# Mutating a nanobody against a RimJ/RimL family acetyltransferase

The target is a RimJ/RimL family protein N-acetyltransferase from Butyrivibrio.

Target sequence: MKYDIVGKTIGLRKMKIDDCEKIVEWRNNERVRERYVYREKFSLEAQQKYYKEQVQTKNVFQYMICELNNNDRAIGSVVFKDYKLSDRQIEYGLFIGEDDTIGKGYGKETAQLSMELGFEKFEVDRIISSIFCDNIPSLVIHIKAGMLPCMILHDVECTDGERKDMIILEAKRKNT

Starting nanobody, numbered sequentially: EVQLVESGGGLVQAGGSLRLSCVASGIDGFLGALAWYRQPPGNERDWVATISRRGTDYADSVKGRFTVSRDNAKNTLYLQMNSLEPEDTATYYCWDKVYEIWGQGTLVTVSS

A model of the two together, with the target as the first chain:
């Protein structure tokens, strides 16, 4: 397995088209789905189309989170997207897809590796993440990874009509 | 679609100079590190130089003779090659680390 970055317990590798089945399974899991503005269920065909149009074209940079000591089992995903060249920033997100891995510290390690990978790969000054204010586990993970709140987005409408507040967290490049 | 196109190669006498260009299209600007590689006839592709936010870095065989630079306004990467030697004969390629794409290459031939 060739990883783009390796931590103590997990590694990040580029998403492949064969990962689309697991991503569909995870994104349709209610625990994961409730954490997104886009609430519609995914078909495999739609996810494969997204892969070909967004991932393969490098409009987004998507990685799989893999357990190093469990046959490189994929357990979730990381995406970098929406780079703003004039602002020297990029957005990132992560989710842990496999229910049996919750509470193993993979989220925190992934956030730390993602900041390291993102600042190494992209010449940006900051990485941001938008997280629902009631998504306490994700907020704790990202704050522990060194991100700080910088903005609140009020009354964000999800595709199912639910309205929720989001907080934007940011990590700034550690220079010199 | 992001594409890289190299130019500026050609035939030059030993001791001479060439400036290679690599123009990127389909982007608003470079997002990360860029590099030059070269492939001598019948050999593997070798790293030559890198430019990034940390500055420039060079293979030992070209230090002091080659200079990498970029013009972000023109989405162009350059390689200034001075004091050329026959051993510098190769097809030269640019590489974008973020998009992980190569250009088509430009041939440099250095005659003795």
């Amino acid at each position: 397995m060739k990883y783009d970055i390796v931590g103590k317990t997990i590694g990040l590798r580029k998403m492949k088209i064969d990962d689309c089945e697991k991503i569909v399974e995870w994104r349709n899991n209610e625990r994961v789905r409730e954490r997104y503005v886009y609430r519609e269920k995914f078909s495999l065909e739609a996810q494969q189309k997204y892969y070909k149009e967004q991932v393969q074209t490098k409009n987004v940079f998507q990685y799989m989170i893999c357990e190093l000591n469990n046959n490189d089992r994929a357990i979730g995903s990381v995406v970098f997207k929406d780079y703003k060249l004039s602002d020297r920033q990029i957005e990132y997100g992560l989710f842990i897809g496999e229910d049996d891995t919750i509470g193993k510290g993979y989220g925190k390690e992934t956030a730390q590796l993602s900041m390291e990978l993102g600042f190494e790969k992209f010449e940006v000054d900051r990485i941001i993440s938008s997280i629902f204010c009631d998504n306490i586990p994700s907020l704790v993970i990202h704050i522990k990874a060194g991100m700080l709140p910088c903005m609140i987005l009020h009354d964000v409408e999800c595709t199912d009509g639910e309205r929720k507040d989001m907080i934007i967290l940011e990590a700034k490049r550690k220079n010199t | 679609e992001v594409q890289l196109v190299e130019s500026g190669g050609g035939l030059v006498q030993a001791g001479g100079s060439l400036r290679l260009s690599c123009v990127a299209s389909g982007i608003d600007g470079f997002l990360g590190a860029l590099a030059w590689y070269r492939q001598p006839p019948g050999n593997e592709r070798d790293w030559v130089a890198t430019i990034s936010r940390r500055g420039t870095d060079y293979a030992d065989s070209v230090k002091g003779r080659f200079t990498v630079s970029r013009d972000n306004a023109k989405n162009t990467l350059y390689l200034q090659m001075n004091s050329l030697e026959p051993e510098d004969t190769a097809t030269y390629y640019c590489w974008d680390k973020v998009y992980e794409i190569w250009g088509q290459g430009t041939l440099v031939t250095v005659s003795s």

All structures and effects on binding here are computational predictions, not measurements.

## A33S

With A33S in CDR1, predicted binding is essentially unchanged, so the starting design remains the baseline. Like alanine, serine only grazes target Glu123. Meanwhile, Glu123 loses its backbone hydrogen bond with binder Leu31 and its salt bridge with framework Arg70, at no apparent cost.

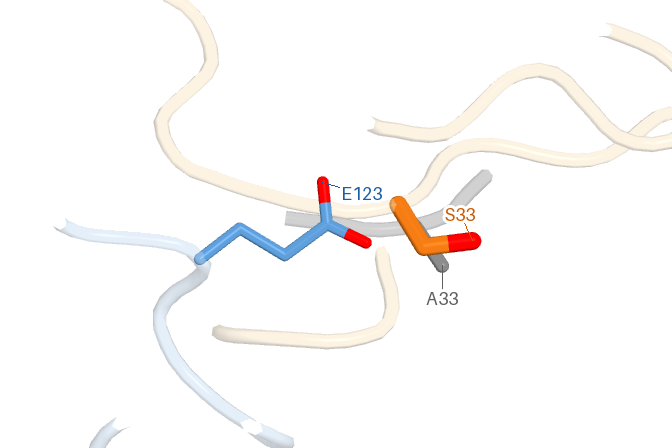
A33S beside target Glu123, with the old side chain in gray, the new one in orange and target residues in blue. Dashes in these pictures mark polar contacts in a single prediction; the text follows the consensus of the predictions, so the two can differ.

## G29L/Y99E

Combining G29L in CDR1 with Y99E in CDR3 gives a variant predicted to bind far more weakly, with no reliable pose. Baseline Gly29 only brushes target Leu85, but Tyr99 packs against target Lys58 and Phe61 and hydrogen-bonds to Tyr83. Losing that ring is a plausible cause, though leucine could also restrict the loop.

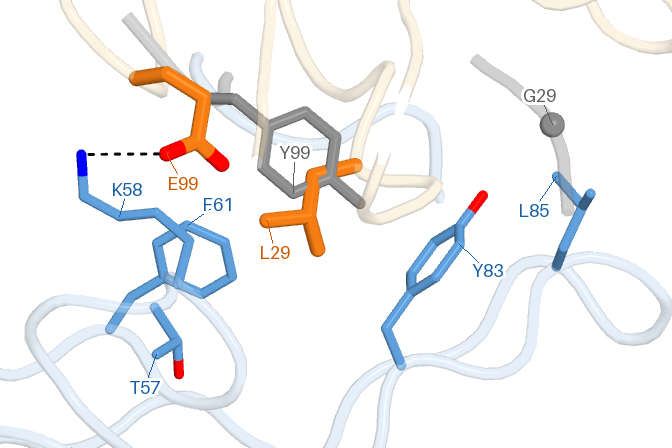
G29L/Y99E with target Thr57, Lys58, Phe61, Tyr83 and Leu85.

## L31Y/A33N

The CDR1 variant L31Y/A33N is predicted to bind much more weakly and is dropped. In the baseline, Leu31 rests against target Tyr83 and Ala33 lies near target Glu123. Both replacements are larger and more polar and may fit poorly, but there is no dependable pose to inspect.

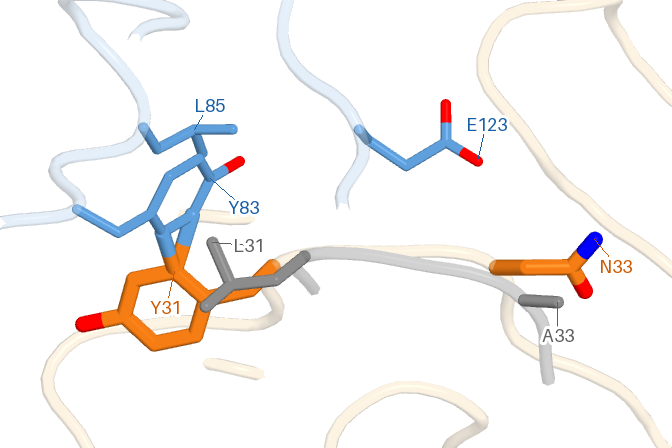
L31Y/A33N with target Tyr83, Leu85 and Glu123.

## L31M/R54F

L31M in CDR1 with R54F in CDR2 is predicted to bind more tightly and becomes the baseline. Flexible, nonpolar Met31 keeps leucine's contact with target Tyr83 and also reaches Phe61 and Phe122, suggesting a better fit to this aromatic patch.

Binder position 54 trades a salt bridge with target Glu120 for packing on Arg173. Its neighbor Arg53 shifts from target Arg173 toward Arg88 and gains a salt bridge with Asp125. Neither mutation can be credited alone.

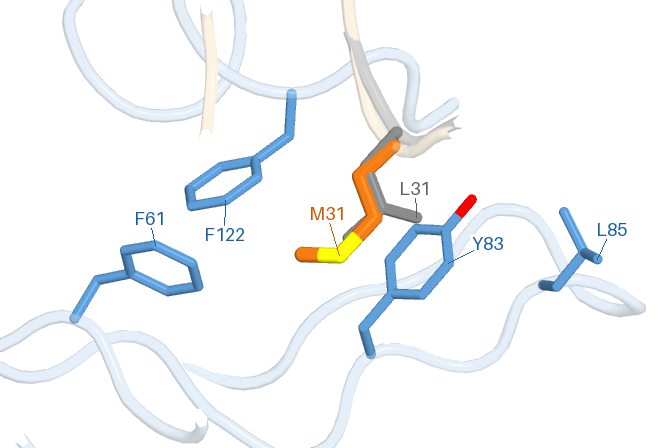
L31M with target Phe61, Tyr83, Leu85 and Phe122.

## D28Y/G32L

Making D28Y and G32L together in CDR1 yields far weaker predicted binding and no convincing pose. Baseline Asp28 skims target Leu85, while Gly32 lies next to target Lys121 and Glu123. Glycine tolerates tight spaces and unusual backbone angles, so leucine may not fit, although the tyrosine could contribute too.

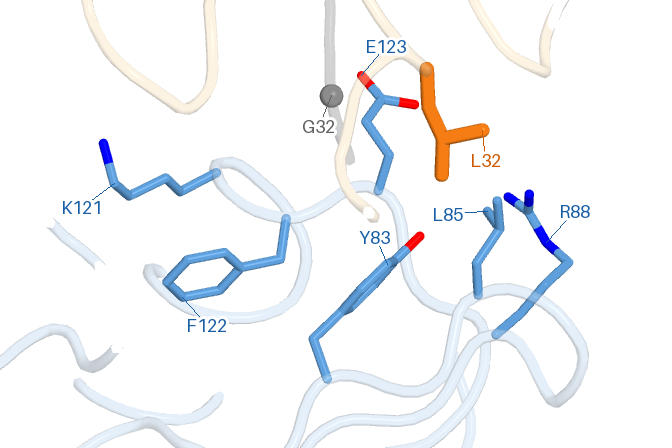
G32L amid target Tyr83, Leu85, Arg88, Lys121, Phe122 and Glu123.

## F30L/R53F

The variant pairing F30L in CDR1 with R53F in CDR2 is predicted to bind more weakly and is set aside. Binder position 30 swaps a glancing contact with target Tyr83 for one with Leu85. Phe53 keeps the backbone hydrogen bond to target Glu123 but cannot form arginine's salt bridge with Asp125.

Binder Met31 also loses target Phe61, Phe122 and its backbone bond with Glu123. These losses seem to outweigh the new contacts that binder Ala33 and Phe54 make with Glu123.

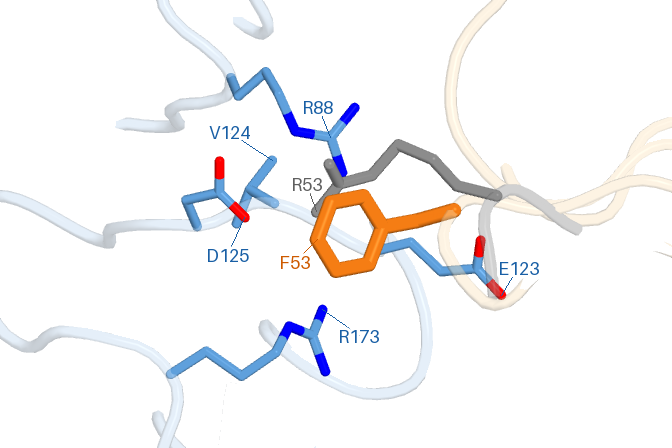
R53F with target Arg88, Glu123, Val124, Asp125 and Arg173.

## D28Y

On its own, D28Y in CDR1 is predicted to bind more weakly, and the baseline stands. Tyrosine makes only the same marginal contact with target Leu85 as aspartate, so the contacts leave the decline unexplained. It is milder than with D28Y/G32L, which implicates Leu32 in that larger drop.

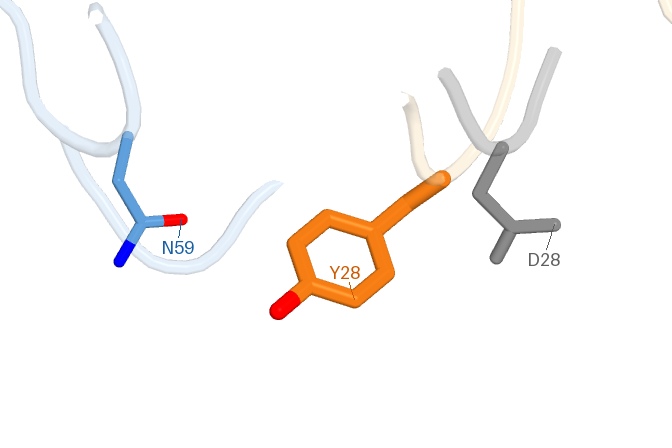
D28Y near target Asn59.

## G32Y/V98E

With G32Y in CDR1 and V98E in CDR3, the nanobody is predicted to bind far more weakly and finds no reliable pose. Baseline Val98 nestles against target Phe61, Lys121 and Phe122, a largely nonpolar setting where a carboxylate would probably be costly to bury. Tyrosine in place of Gly32 may add crowding.

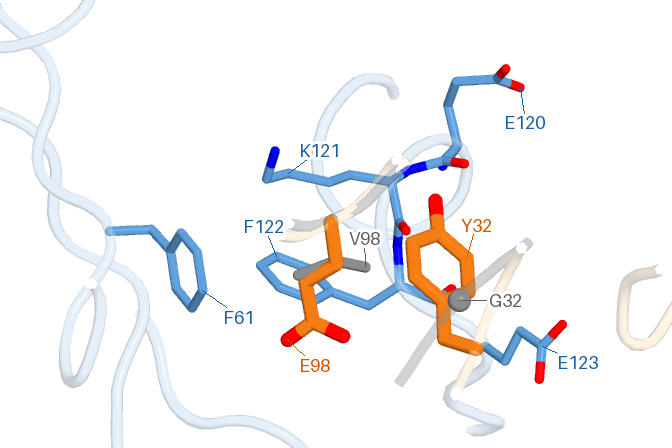
G32Y/V98E laid onto the baseline pose, with target Phe61, Glu120, Lys121, Phe122 and Glu123.

## K97L/E100M

The CDR3 variant K97L/E100M is predicted to bind much more weakly, without a trustworthy pose. In the baseline, Lys97 forms a salt bridge with target Glu120, and Glu100 forms one with target Lys14. Nonpolar replacements can make neither, which probably costs more than is saved by moving Glu100's charge away from target Asp4.

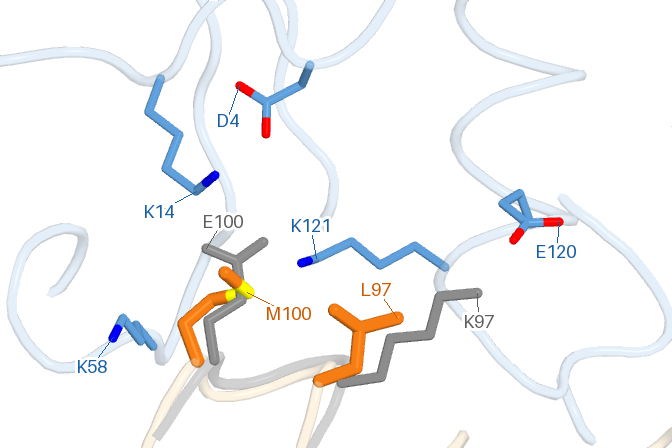
K97L/E100M laid onto the baseline pose, with target Asp4, Lys14, Lys58, Glu120 and Lys121.

## F54L/E100A

F54L in CDR2 plus E100A in CDR3 gives far weaker predicted binding, and the placement becomes uncertain. Leucine replaces the ring resting on target Arg173, while alanine removes the charge that pairs with target Lys14. Glu100 is the common factor with the previous variant, which makes its loss a suspect without isolating it.

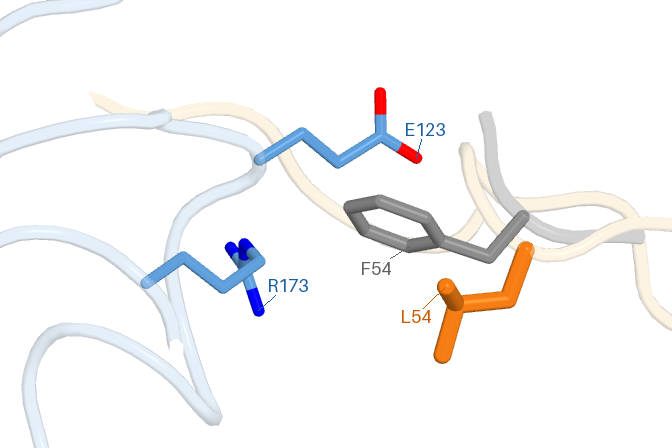
F54L laid onto the baseline pose, with target Glu123 and Arg173.

## D28Y/L34Q

The CDR1 combination D28Y/L34Q is predicted to bind more tightly and is carried forward as the baseline. Tyr28 now brushes target Asn59 as well as Leu85, while neither leucine nor glutamine at binder position 34 contacts the target consistently.

Because D28Y alone was unfavorable on the same background, L34Q makes the difference, at least alongside Tyr28. It may influence how CDR1 sits, but the contacts reveal no mechanism.

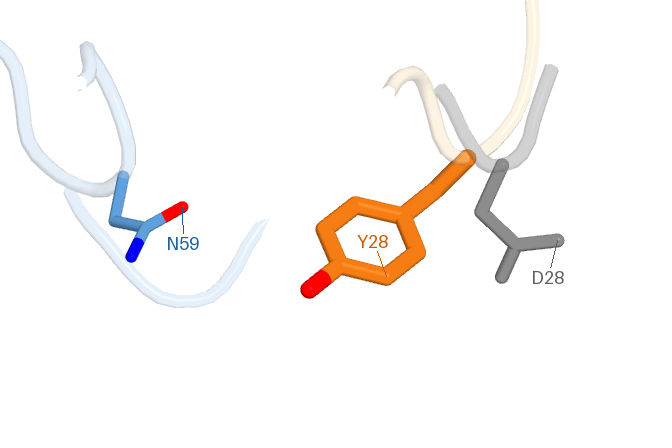
D28Y, as part of D28Y/L34Q, near target Asn59.

## K97Q/E100D

With K97Q/E100D in CDR3, the variant is predicted to bind far more weakly and has no credible pose. Glutamine lacks the charge that pairs with target Glu120. Aspartate keeps its charge but may be too short for target Lys14 and Lys121, both of which Glu100 reaches in this baseline. Even mild substitutions can apparently disrupt these ion pairs.

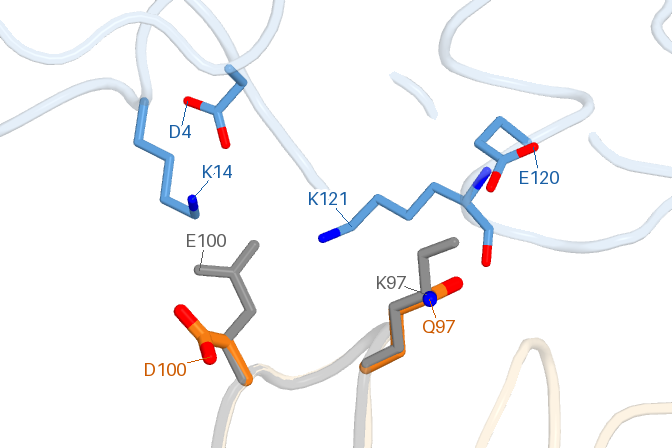
K97Q/E100D laid onto the baseline pose, with target Asp4, Lys14, Glu120 and Lys121.

## M31K/F54R

Introducing M31K in CDR1 and F54R in CDR2 produces a variant predicted to bind much more weakly. Lys31 retains target Tyr83 and gains a backbone bond with Glu123 but loses Phe61, perhaps because a charged tip suits the aromatic patch poorly.

Arg54 gives up phenylalanine's packing on target Glu123 and Arg173 and merely grazes Thr176. Binder Arg53 moves back toward target Arg173, losing its salt bridge with Asp125.

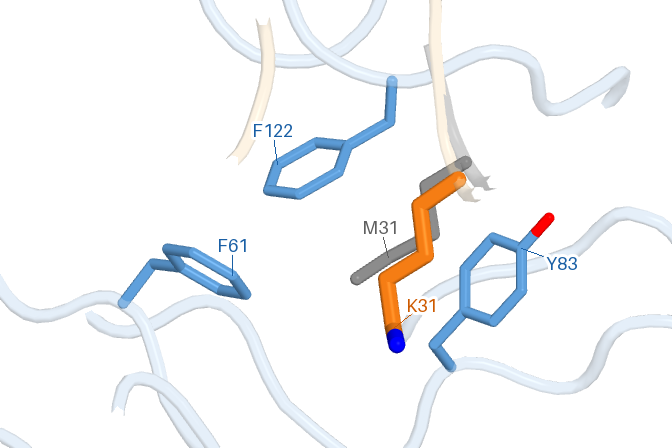
M31K with target Phe61, Tyr83 and Phe122.

## F30Y/G32D

For F30Y/G32D in CDR1, predicted binding is far weaker and no clear pose emerges. Baseline Phe30 only lightly contacts target Tyr83 and Leu85, and tyrosine adds just a hydroxyl. The likelier problem is Asp32, which brings bulk and negative charge close to target Glu123.

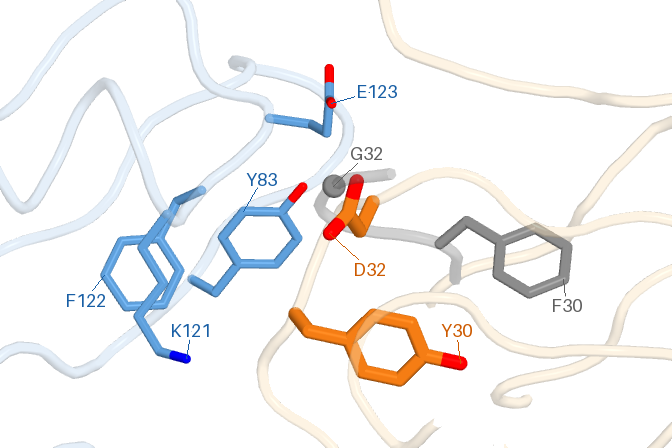
F30Y/G32D with target Tyr83, Lys121, Phe122 and Glu123.

## Y99F

The CDR3 variant Y99F is predicted to bind about as tightly as the baseline, which keeps its tyrosine. Phenylalanine preserves the packing on target Lys58 and Phe61 and the backbone hydrogen bond to Lys58. The hydroxyl therefore appears dispensable here.

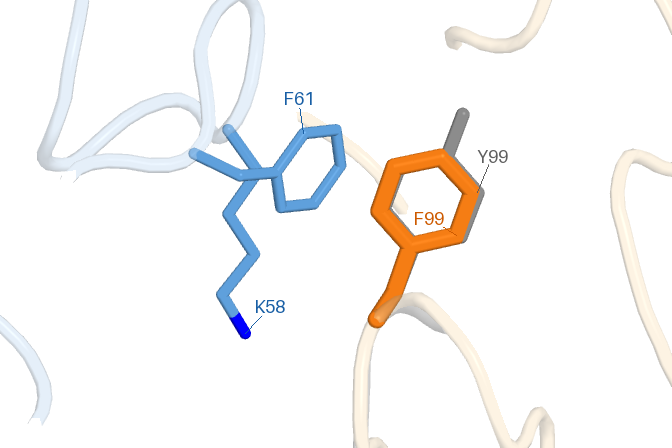
Y99F with target Lys58 and Phe61.

## M31Y

With M31Y in CDR1, the nanobody is predicted to bind far more weakly, so methionine stays. Tyrosine still packs on target Phe61 and Tyr83, and binder positions 31 and 33 even gain backbone hydrogen bonds to target Glu123. The contacts do not account for the drop. A rigid, bulky ring may fit less comfortably, consistent with L31Y/A33N.

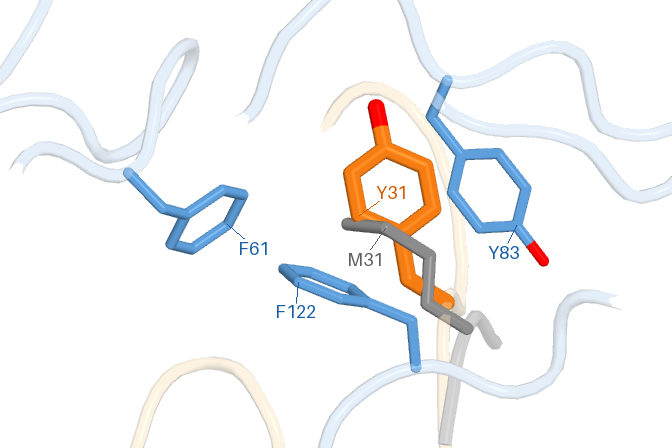
M31Y with target Phe61, Tyr83 and Phe122.

## F54K

F54K in CDR2 is predicted to bind more tightly and becomes the baseline. Lysine abandons the ring's packing on target Glu123 and Arg173 and has no consistent partner, while binder Arg53 stops packing on target Arg88.

The gains appear in CDR1, where Ile27 and Tyr28 settle against target Asn59 and Tyr28 hydrogen-bonds to its backbone. The nanobody may be seated slightly differently, though the contacts do not show why lysine would cause this.

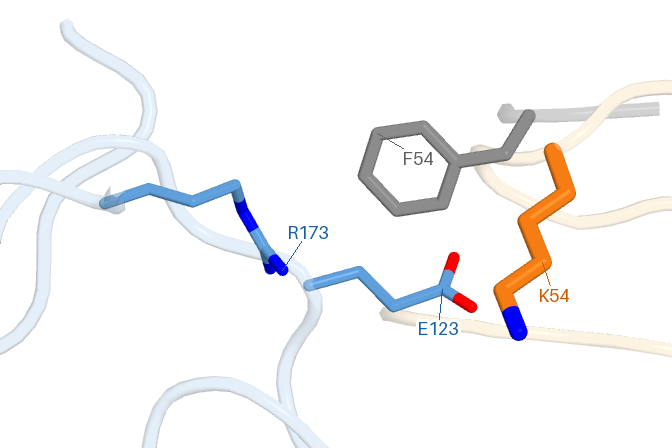
F54K near target Glu123 and Arg173.

## What the target wants from a binder

The best design carries D28Y/L31M/L34Q/R54K. It has a confidently modelled interface and is predicted to bind far more tightly than the starting nanobody.

Final sequence: EVQLVESGGGLVQAGGSLRLSCVASGIYGFMGAQAWYRQPPGNERDWVATISRKGTDYADSVKGRFTVSRDNAKNTLYLQMNSLEPEDTATYYCWDKVYEIWGQGTLVTVSS

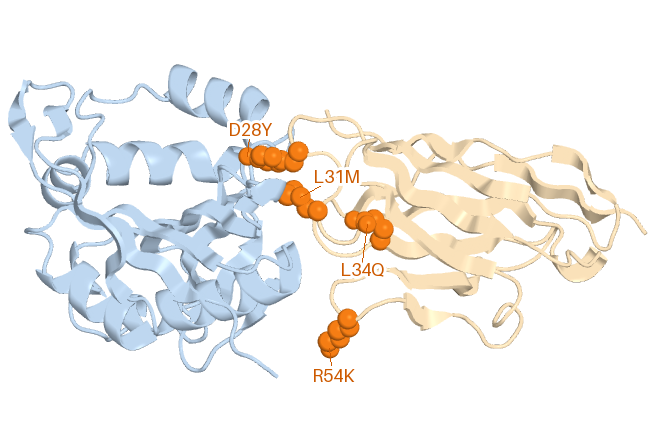
The final complex, with the target in pale blue, the binder in pale orange and side chains that differ from the start as orange spheres.

The predictions favor a nonpolar center around target Phe61, Tyr83 and Phe122. It is covered by a flexible methionine at binder position 31, a compact valine at 98 and an aromatic ring, tyrosine or phenylalanine, at 99.

Around that center, they favor complementary charges: binder Lys97 for target Glu120, binder Glu100 for target Lys14 and Lys121, and binder Arg53 for target Asp125. Arg53 also hydrogen-bonds to target Glu123.

At the edge, binder Tyr28 packs on target Asn59, Asp82 and Tyr83, but it was favorable only in the company of Gln34. Binder position 54 needs no direct contact, and lysine is preferred there over phenylalanine.

The predictions argue against tyrosine at binder position 31. They also disfavor charge at 31, 98 or 99, replacing Gly32, and neutralizing or shortening the charged side chains in CDR3, although these warnings rest on paired mutations and are less certain.